Designing a minibinder for a Geoalkalibacter response regulatory domain

The target is a response regulatory domain-containing protein from Geoalkalibacter: MAKKKILVLDDKHFSRVCSAILEREGFVPVIPESDKFFDTIHRWTDYGLVVASYPIAEKFVEKIQHTGTPVIVLSDFVNHEILESLKQFEICRCLIKPLDFENFIGIVGEMLDDGISIRGGYSLA

The starting binder is: RRRRRLLSVDYEQIDPDGDIIRQLLILRYEIGPGRTLTETYTDIYERQADGSYRYVDVIETEEEQ

Computed backbone of the complex, before any changes:
């Protein structure tokens, strides 16, 4: 069974860093070359997770929010504006930079767990 | 060619005085026979009064062996 891909959406170096860490751990990260990348996705079942910085995540909410795909939002801070933005994603976790990379890896693995997604992605009852 | 093979990722948080946190990341790739690329990123954060961190800058270096 092919592993599901992880979309990584941050500025250049953060995306490379996150991608390298994910690859080291055996995940399959993908850094889109442009925002038109989303228009080429015909099978969202190939993607299990989106990792996106706060400002970038907002650009793609409409392309992601109805796919059932979990999202990790990376942010430098938490404020009212960000909290309102997070409500637009059905399955979402927000992580604050600087990242604890071991914690990040654990959360990625948890959110990719296909065995729990049967409850519409709200496995924390 | 342009494909690189990840060899290692190392990371460390450096906080010698508590107000400035540096998050060091060292990525090593094989970019050809006998050729290694090392990319080093130091992300710099400043502790705020409320205990959060503000992203200040990144120092990026690379070295090819």
């Amino acid at each position: 069974m092919a592993k599901k891909k992880i979309l990584v959406l941050d500025d250049k170096h953060f995306s490379r860093v996150c991608s390298a860490i994910l690859e080291r751990e055996g995940f399959v990260p993908v850094i889109p070359e442009s925002d038109k990348f989303f228009d080429t996705i015909h099978r969202w079942t190939d993607y299990g997770l989106v990792v996106a910085s706060y400002p970038i995540a907002e650009k793609f909410v409409e392309k992601i929010q109805h796919t059932g795909t979990p999202v990790i939002v990376l942010s430098d801070f938490v404020n009212h504006e960000i909290l309102e933005s997070l409500k637009q994603f059905e399955i979402c976790r927000c992580l604050i930079k600087p990242l604890d990379f071991e914690n990040f890896i654990g959360i990625v693995g948890e959110m990719l767990d296909d065995g729990i997604s049967i409850r519409g992605g709200y496995s924390l009852a | 060619r342009r494909r690189r093979r990840l060899l290692s990722v190392d990371y460390e948080q450096i906080d010698p005085d508590g107000d400035i946190i540096r998050q060091l990341l060292i990525l090593r790739y094989e970019i050809g026979p006998g050729r290694t690329l090392t990319e080093t990123y130091t992300d710099i954060y400043e502790r705020q009064a409320d205990g959060s961190y503000r992203y200040v800058d990144v120092i990026e270096t690379e070295e090819e062996q």

All structures and binding effects described here are computed, not measured.

1. What does L6K/Y41L/D43W do to the starting binder, our first parent? On strand 1, L6 lies against target A20, E23 and R24. On strand 3, Y41 touches target H13 and V17 and hydrogen-bonds to R16, while D43 bonds to H13 and touches F14. Prediction: The design ranks worse. K6 pairs with target E23 and W43 covers H13, F14 and V17, but L41 keeps only H13. The lost hydrogen bonds and packing may outweigh the gains.

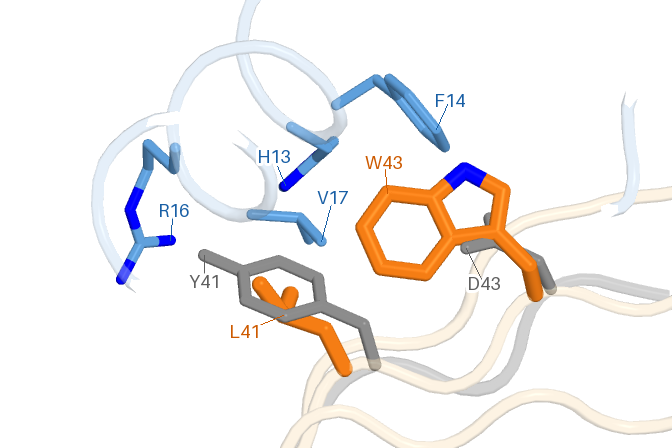
Binder D43W and Y41L near target H13, F14, R16 and V17, with old side chains gray, new ones orange and target residues blue. Each close-up shows one of several predicted models, with close polar atoms joined by dashes; some don't hold up in repeat predictions, and the text doesn't count them.

2. How does R4E/L6D fare? Loop residue R4 sits near the like-charged target R16, and L6 touches A20, E23 and R24. Prediction: Predicted affinity is lower. E4 finds no lasting partner, and D6 gives up leucine's packing to put a negative charge beside target E23, a likely source of repulsion.

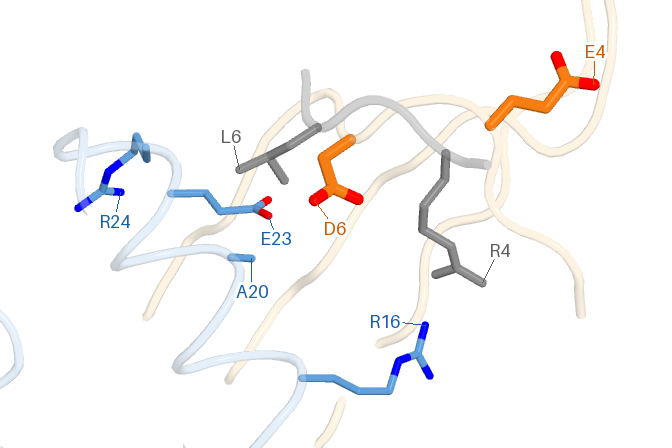
L6D and R4E with target R16, A20, E23 and R24.

3. What about E39Q/Y45H, both on strand 3? E39 forms a salt bridge with target R16, and Y45 rests on K97 and P98. Prediction: The modelled interaction gets weaker. H45 keeps tyrosine's partners, but Q39 only grazes R16. Giving up the salt bridge with little in return may be the cost.

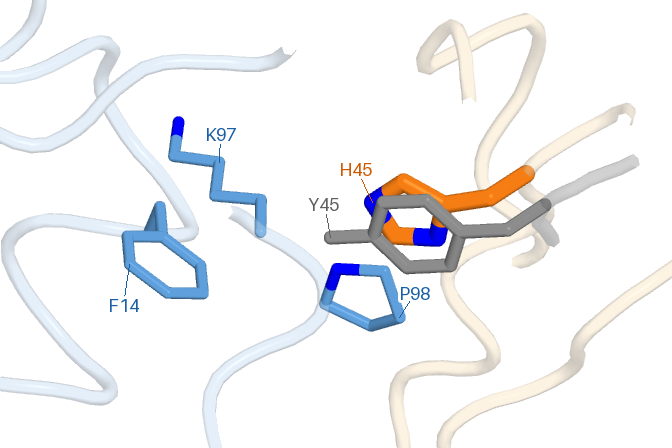
Y45H with target F14, K97 and P98.

4. What follows from Y41F/Y45M? Y41 meets target H13 and V17 and bonds to R16; Y45 lies on the loop at K97 and P98. Prediction: This design ranks far lower, with no reliable bound arrangement. It removes a hydroxyl at 41 and a ring at 45, but their effects cannot be separated.

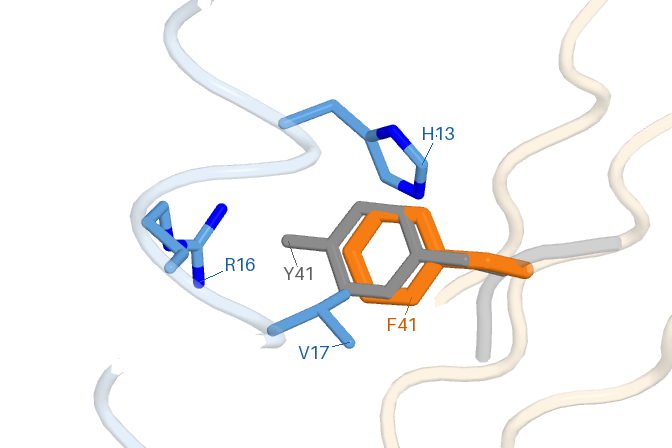
Y41F with target H13, R16 and V17.

5. Where does L25V/R54K lead? L25, on strand 2, contacts target V17 and F101, while R54, on strand 4, has no regular partner. Prediction: It ranks better and becomes the parent. V25 keeps the same neighbours and K54 stays free, so the contacts leave the gain unexplained. Valine's preference for strands might contribute.

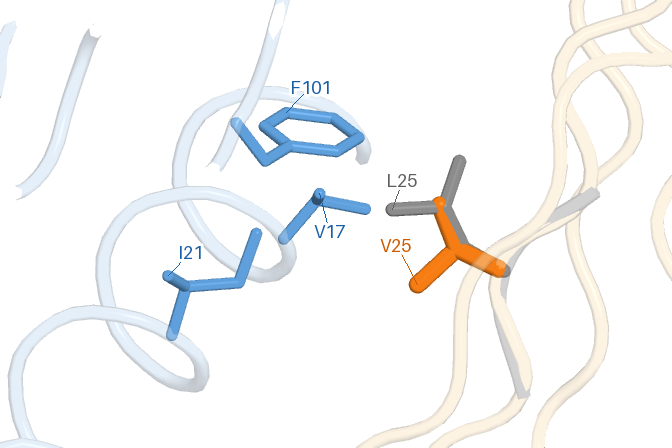
L25V with target V17, I21 and F101.

6. How does Y11H/Q23R/Y53F compare? Y11, on strand 1, touches target I21, R24 and F101 and hydrogen-bonds to R24 and E102. Q23, on strand 2, bonds to the target's L99 backbone and touches F101; Y53, on strand 4, meets P98. Prediction: The ranking is about level, and the parent stays. H11 retains only F101, R23 keeps the backbone bond and leans on P98, and F53 still meets P98. Why the losses at 11 cost so little is unclear.

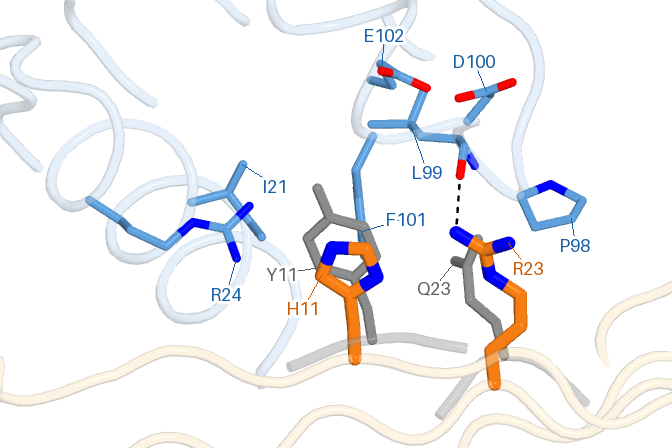
Y11H and Q23R with target I21, R24, P98, L99, F101 and E102.

7. What does I21F/L27I bring to strand 2? Binder I21 just brushes target P98, and L27 touches A20. Prediction: Predicted affinity is essentially unchanged, so neither replacement is kept. F21 settles on target P98 and I27 reaches V17 as well as A20, showing that added contacts need not raise the ranking.

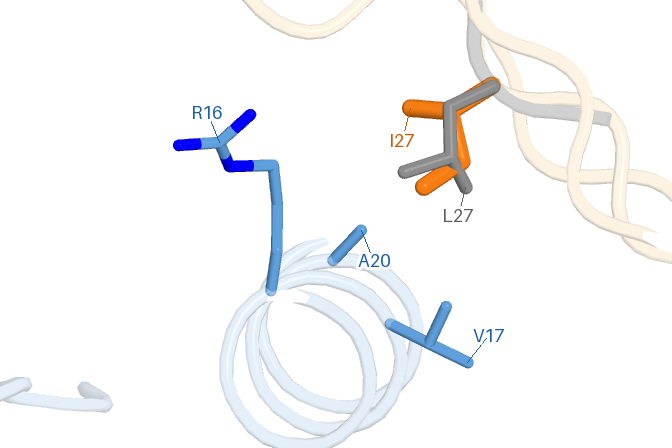
L27I with target R16, V17 and A20.

8. What happens with R4P/E39F/E60M? R4 is close to target R16, E39 forms a salt bridge with it, and E60, on strand 4, has no steady partner. Prediction: The modelled interaction gets stronger, making this the parent. P4 removes the like charge, and M60 lies on target H13. Binder F39, L27 and Y41 now pack against R16. Together these changes may repay the lost salt bridge, since arginine offers a sizeable packing surface.

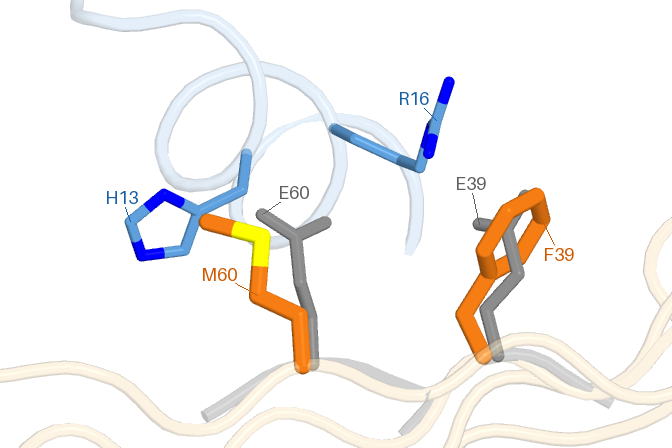
E39F and E60M with target H13 and R16.

9. What comes of Y11I/Q13R/Y41V? Y11 spans target I21, R24, F101 and E102, and Q13, on strand 1, bonds to the L99 backbone. Y41 covers target H13, R16 and V17. Prediction: The design ranks far worse and yields no trustworthy complex. Shortening both tyrosines plausibly removes packing and hydrogen bonds, though R13 may share the blame.

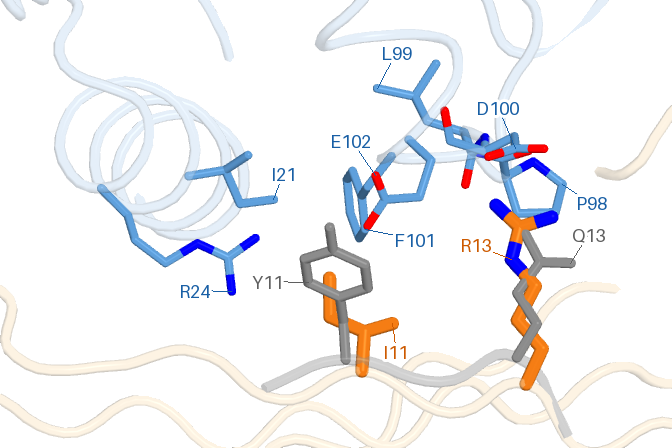
Y11I and Q13R, overlaid on the parent's pose, with target I21, R24, L99, F101 and E102.

10. And L6I/I21S/Y41F? L6 touches target A20, E23 and R24, binder I21 rests on P98, and Y41 both packs against and bonds to R16. Prediction: Predicted affinity is much lower. I6 keeps only target E23, S21 loses P98, and F41 holds H13 and V17 but not R16. Thinner packing across the sheet is a likely reason.

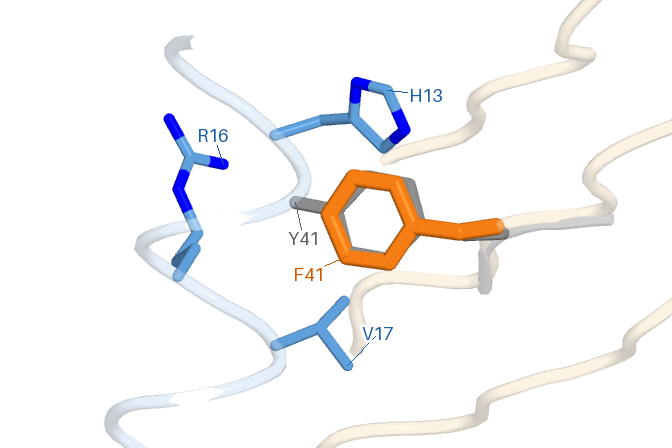
Y41F with target H13, R16 and V17.

11. What is the effect of Q13R/V25L? Q13 bonds to the target's L99 backbone, and V25 sits on V17 and F101. Prediction: The modelled interaction gets much weaker. Yet R13 bonds to the backbone of both P98 and L99, and L25 keeps valine's partners. Binder Y41 stops packing on R16, but the contacts hardly explain so large a drop. The direction fits design 5 in suggesting valine over leucine.

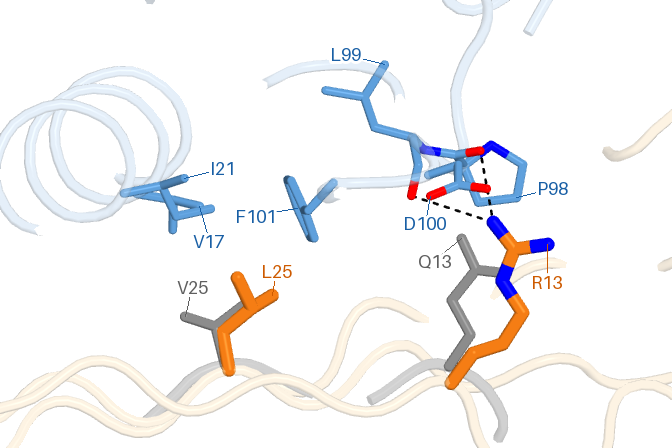
V25L and Q13R with target V17, P98, L99 and F101.

12. How does strand 2 respond to Q23N/L27Y? Q23 bonds to the target's L99 backbone and touches F101, while L27 lies against R16, V17 and A20. Prediction: It ranks far lower, and no dependable binding position emerges. Asparagine may be too short to reach the backbone, or tyrosine too bulky against the target helix.

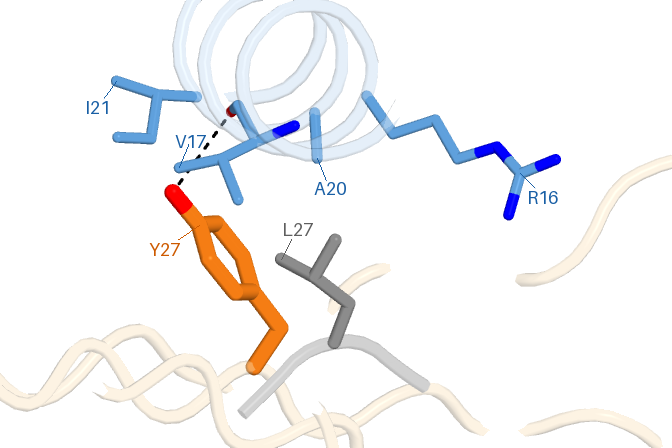
L27Y with target R16, V17, A20 and I21.

13. What about L27I/T42V/D43L? L27 contacts target R16, V17 and A20. On strand 3, T42 has no lasting partner, and D43 bonds to target H13 beside F14. Prediction: Predicted affinity is higher, and this becomes the parent. I27 keeps only A20, V42 stays free, and L43 packs on target F14 and V17. Binder K54 and Y55 gain target D76, while F39 and Y41 release R16. Leucine plausibly suits the nonpolar patch better than aspartate, though no design tests it alone.

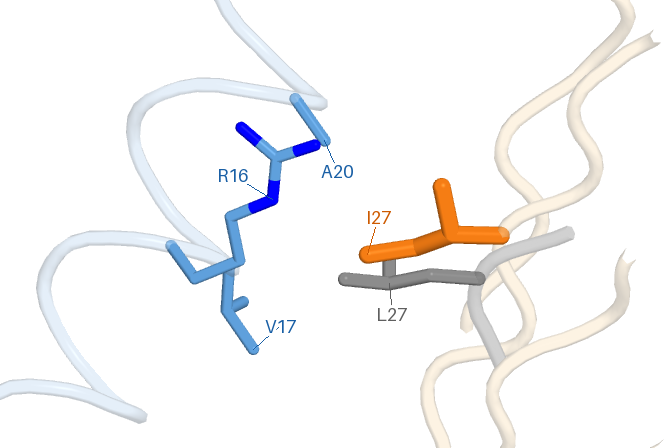
L27I with target R16, V17 and A20.

14. Where does Q13N/V25T/Y55Q leave us? Q13 skims target P98, and V25 touches V17 and F101. Y55, on strand 4, lies on target D11 and F14 and makes a backbone hydrogen bond to D76. Prediction: The design ranks worse. N13 makes no steady contact, T25 loses F101, Q55 touches its neighbours only lightly, and binder K54 leaves D76. The polar side chains at 25 and 55 probably pack less well.

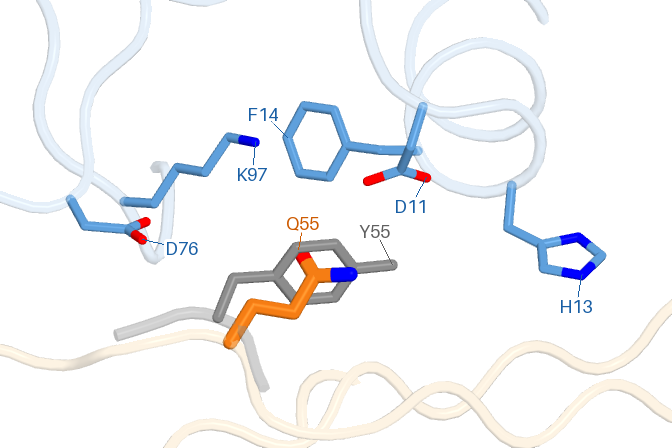
Y55Q with target D11, F14, D76 and K97.

15. What does Y41L/Y45A do on strand 3? Y41 now touches target H13 and V17, and Y45 covers K97 and P98. Prediction: The modelled interaction gets weaker. L41 keeps its partners, but A45 reaches only P98. Binder I21 also loses target P98, and Y55 its bond to D76. A looser hold on these loops may outweigh renewed packing on R16.

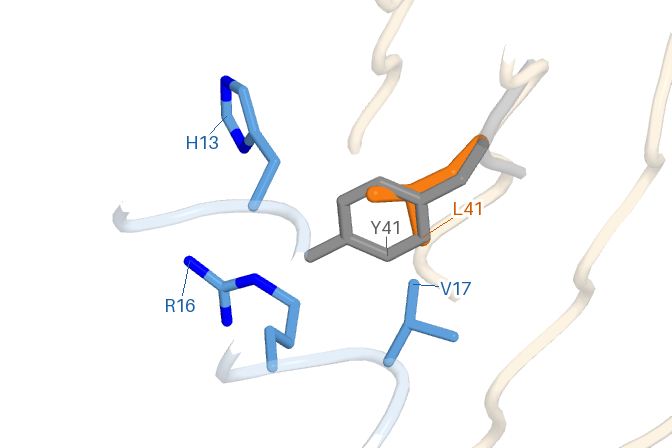
Y41L with target H13, R16 and V17.

16. How does V9T/I27K/Y45F fare? V9, on strand 1, touches target A20, I21 and R24, with a backbone bond to R24. I27 meets A20, and Y45 meets K97 and P98. Prediction: It ranks far worse, with no credible docked arrangement. Polar groups against the nonpolar helix face, especially lysine near target R16, may be responsible, though Y45F could contribute.

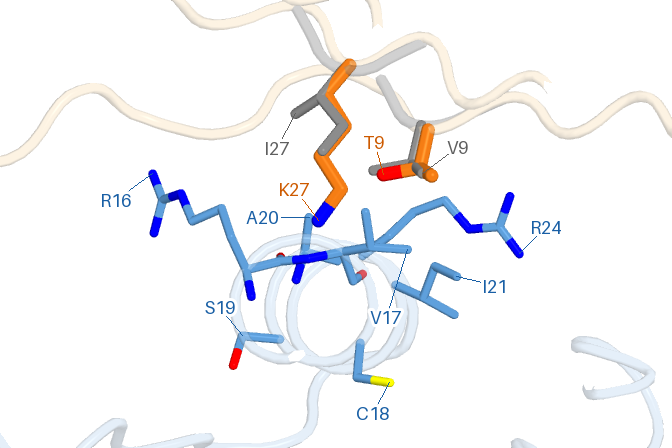
I27K and V9T, overlaid on the parent's pose, with target R16, V17, A20, I21 and R24.

The best binder is design 13, which carries R4P/L25V/L27I/E39F/T42V/D43L/R54K/E60M and ranks far better than the start, with a confidently predicted interface: RRRPRLLSVDYEQIDPDGDIIRQLVIIRYEIGPGRTLTFTYVLIYERQADGSYKYVDVIMTEEEQ

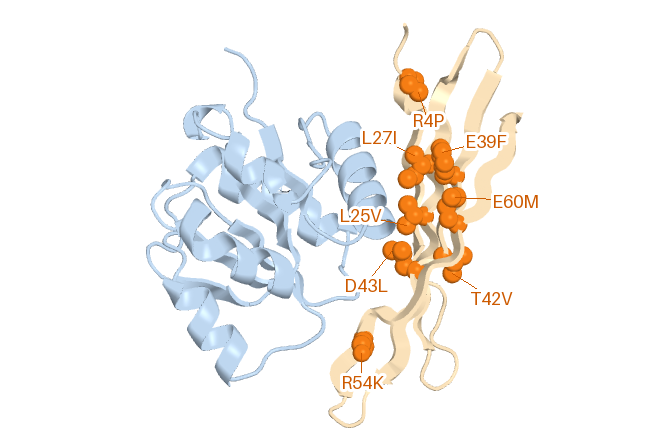
The final complex, with the target pale blue, the binder pale orange and side chains that differ from the start as orange spheres.

What does this target want? The predictions favor a largely nonpolar sheet laid across its helices. Binder L6, V9, V25, I27 and L43 supply aliphatic side chains along the target helix from F14 to R24, with V25 also meeting F101, and V58 and M60 cover H13. Tyrosines at 41, 45 and 55 meet target H13/V17, K97/P98 and D11/F14 respectively, and every design replacing one ranks lower. Binder I21 and Y53 rest on P98. Hydrogen bonds come from Y11 to target R24 and E102, Q23 to the L99 backbone, and Y55 to D76, although a design with H11 and R23 holds level.

The predictions disfavor like charges beside target R16 or E23, polar side chains at binder 9 and 25, tyrosine or lysine at 27, and arginine at 13. Because replacements always come in groups, each of these preferences remains an inference.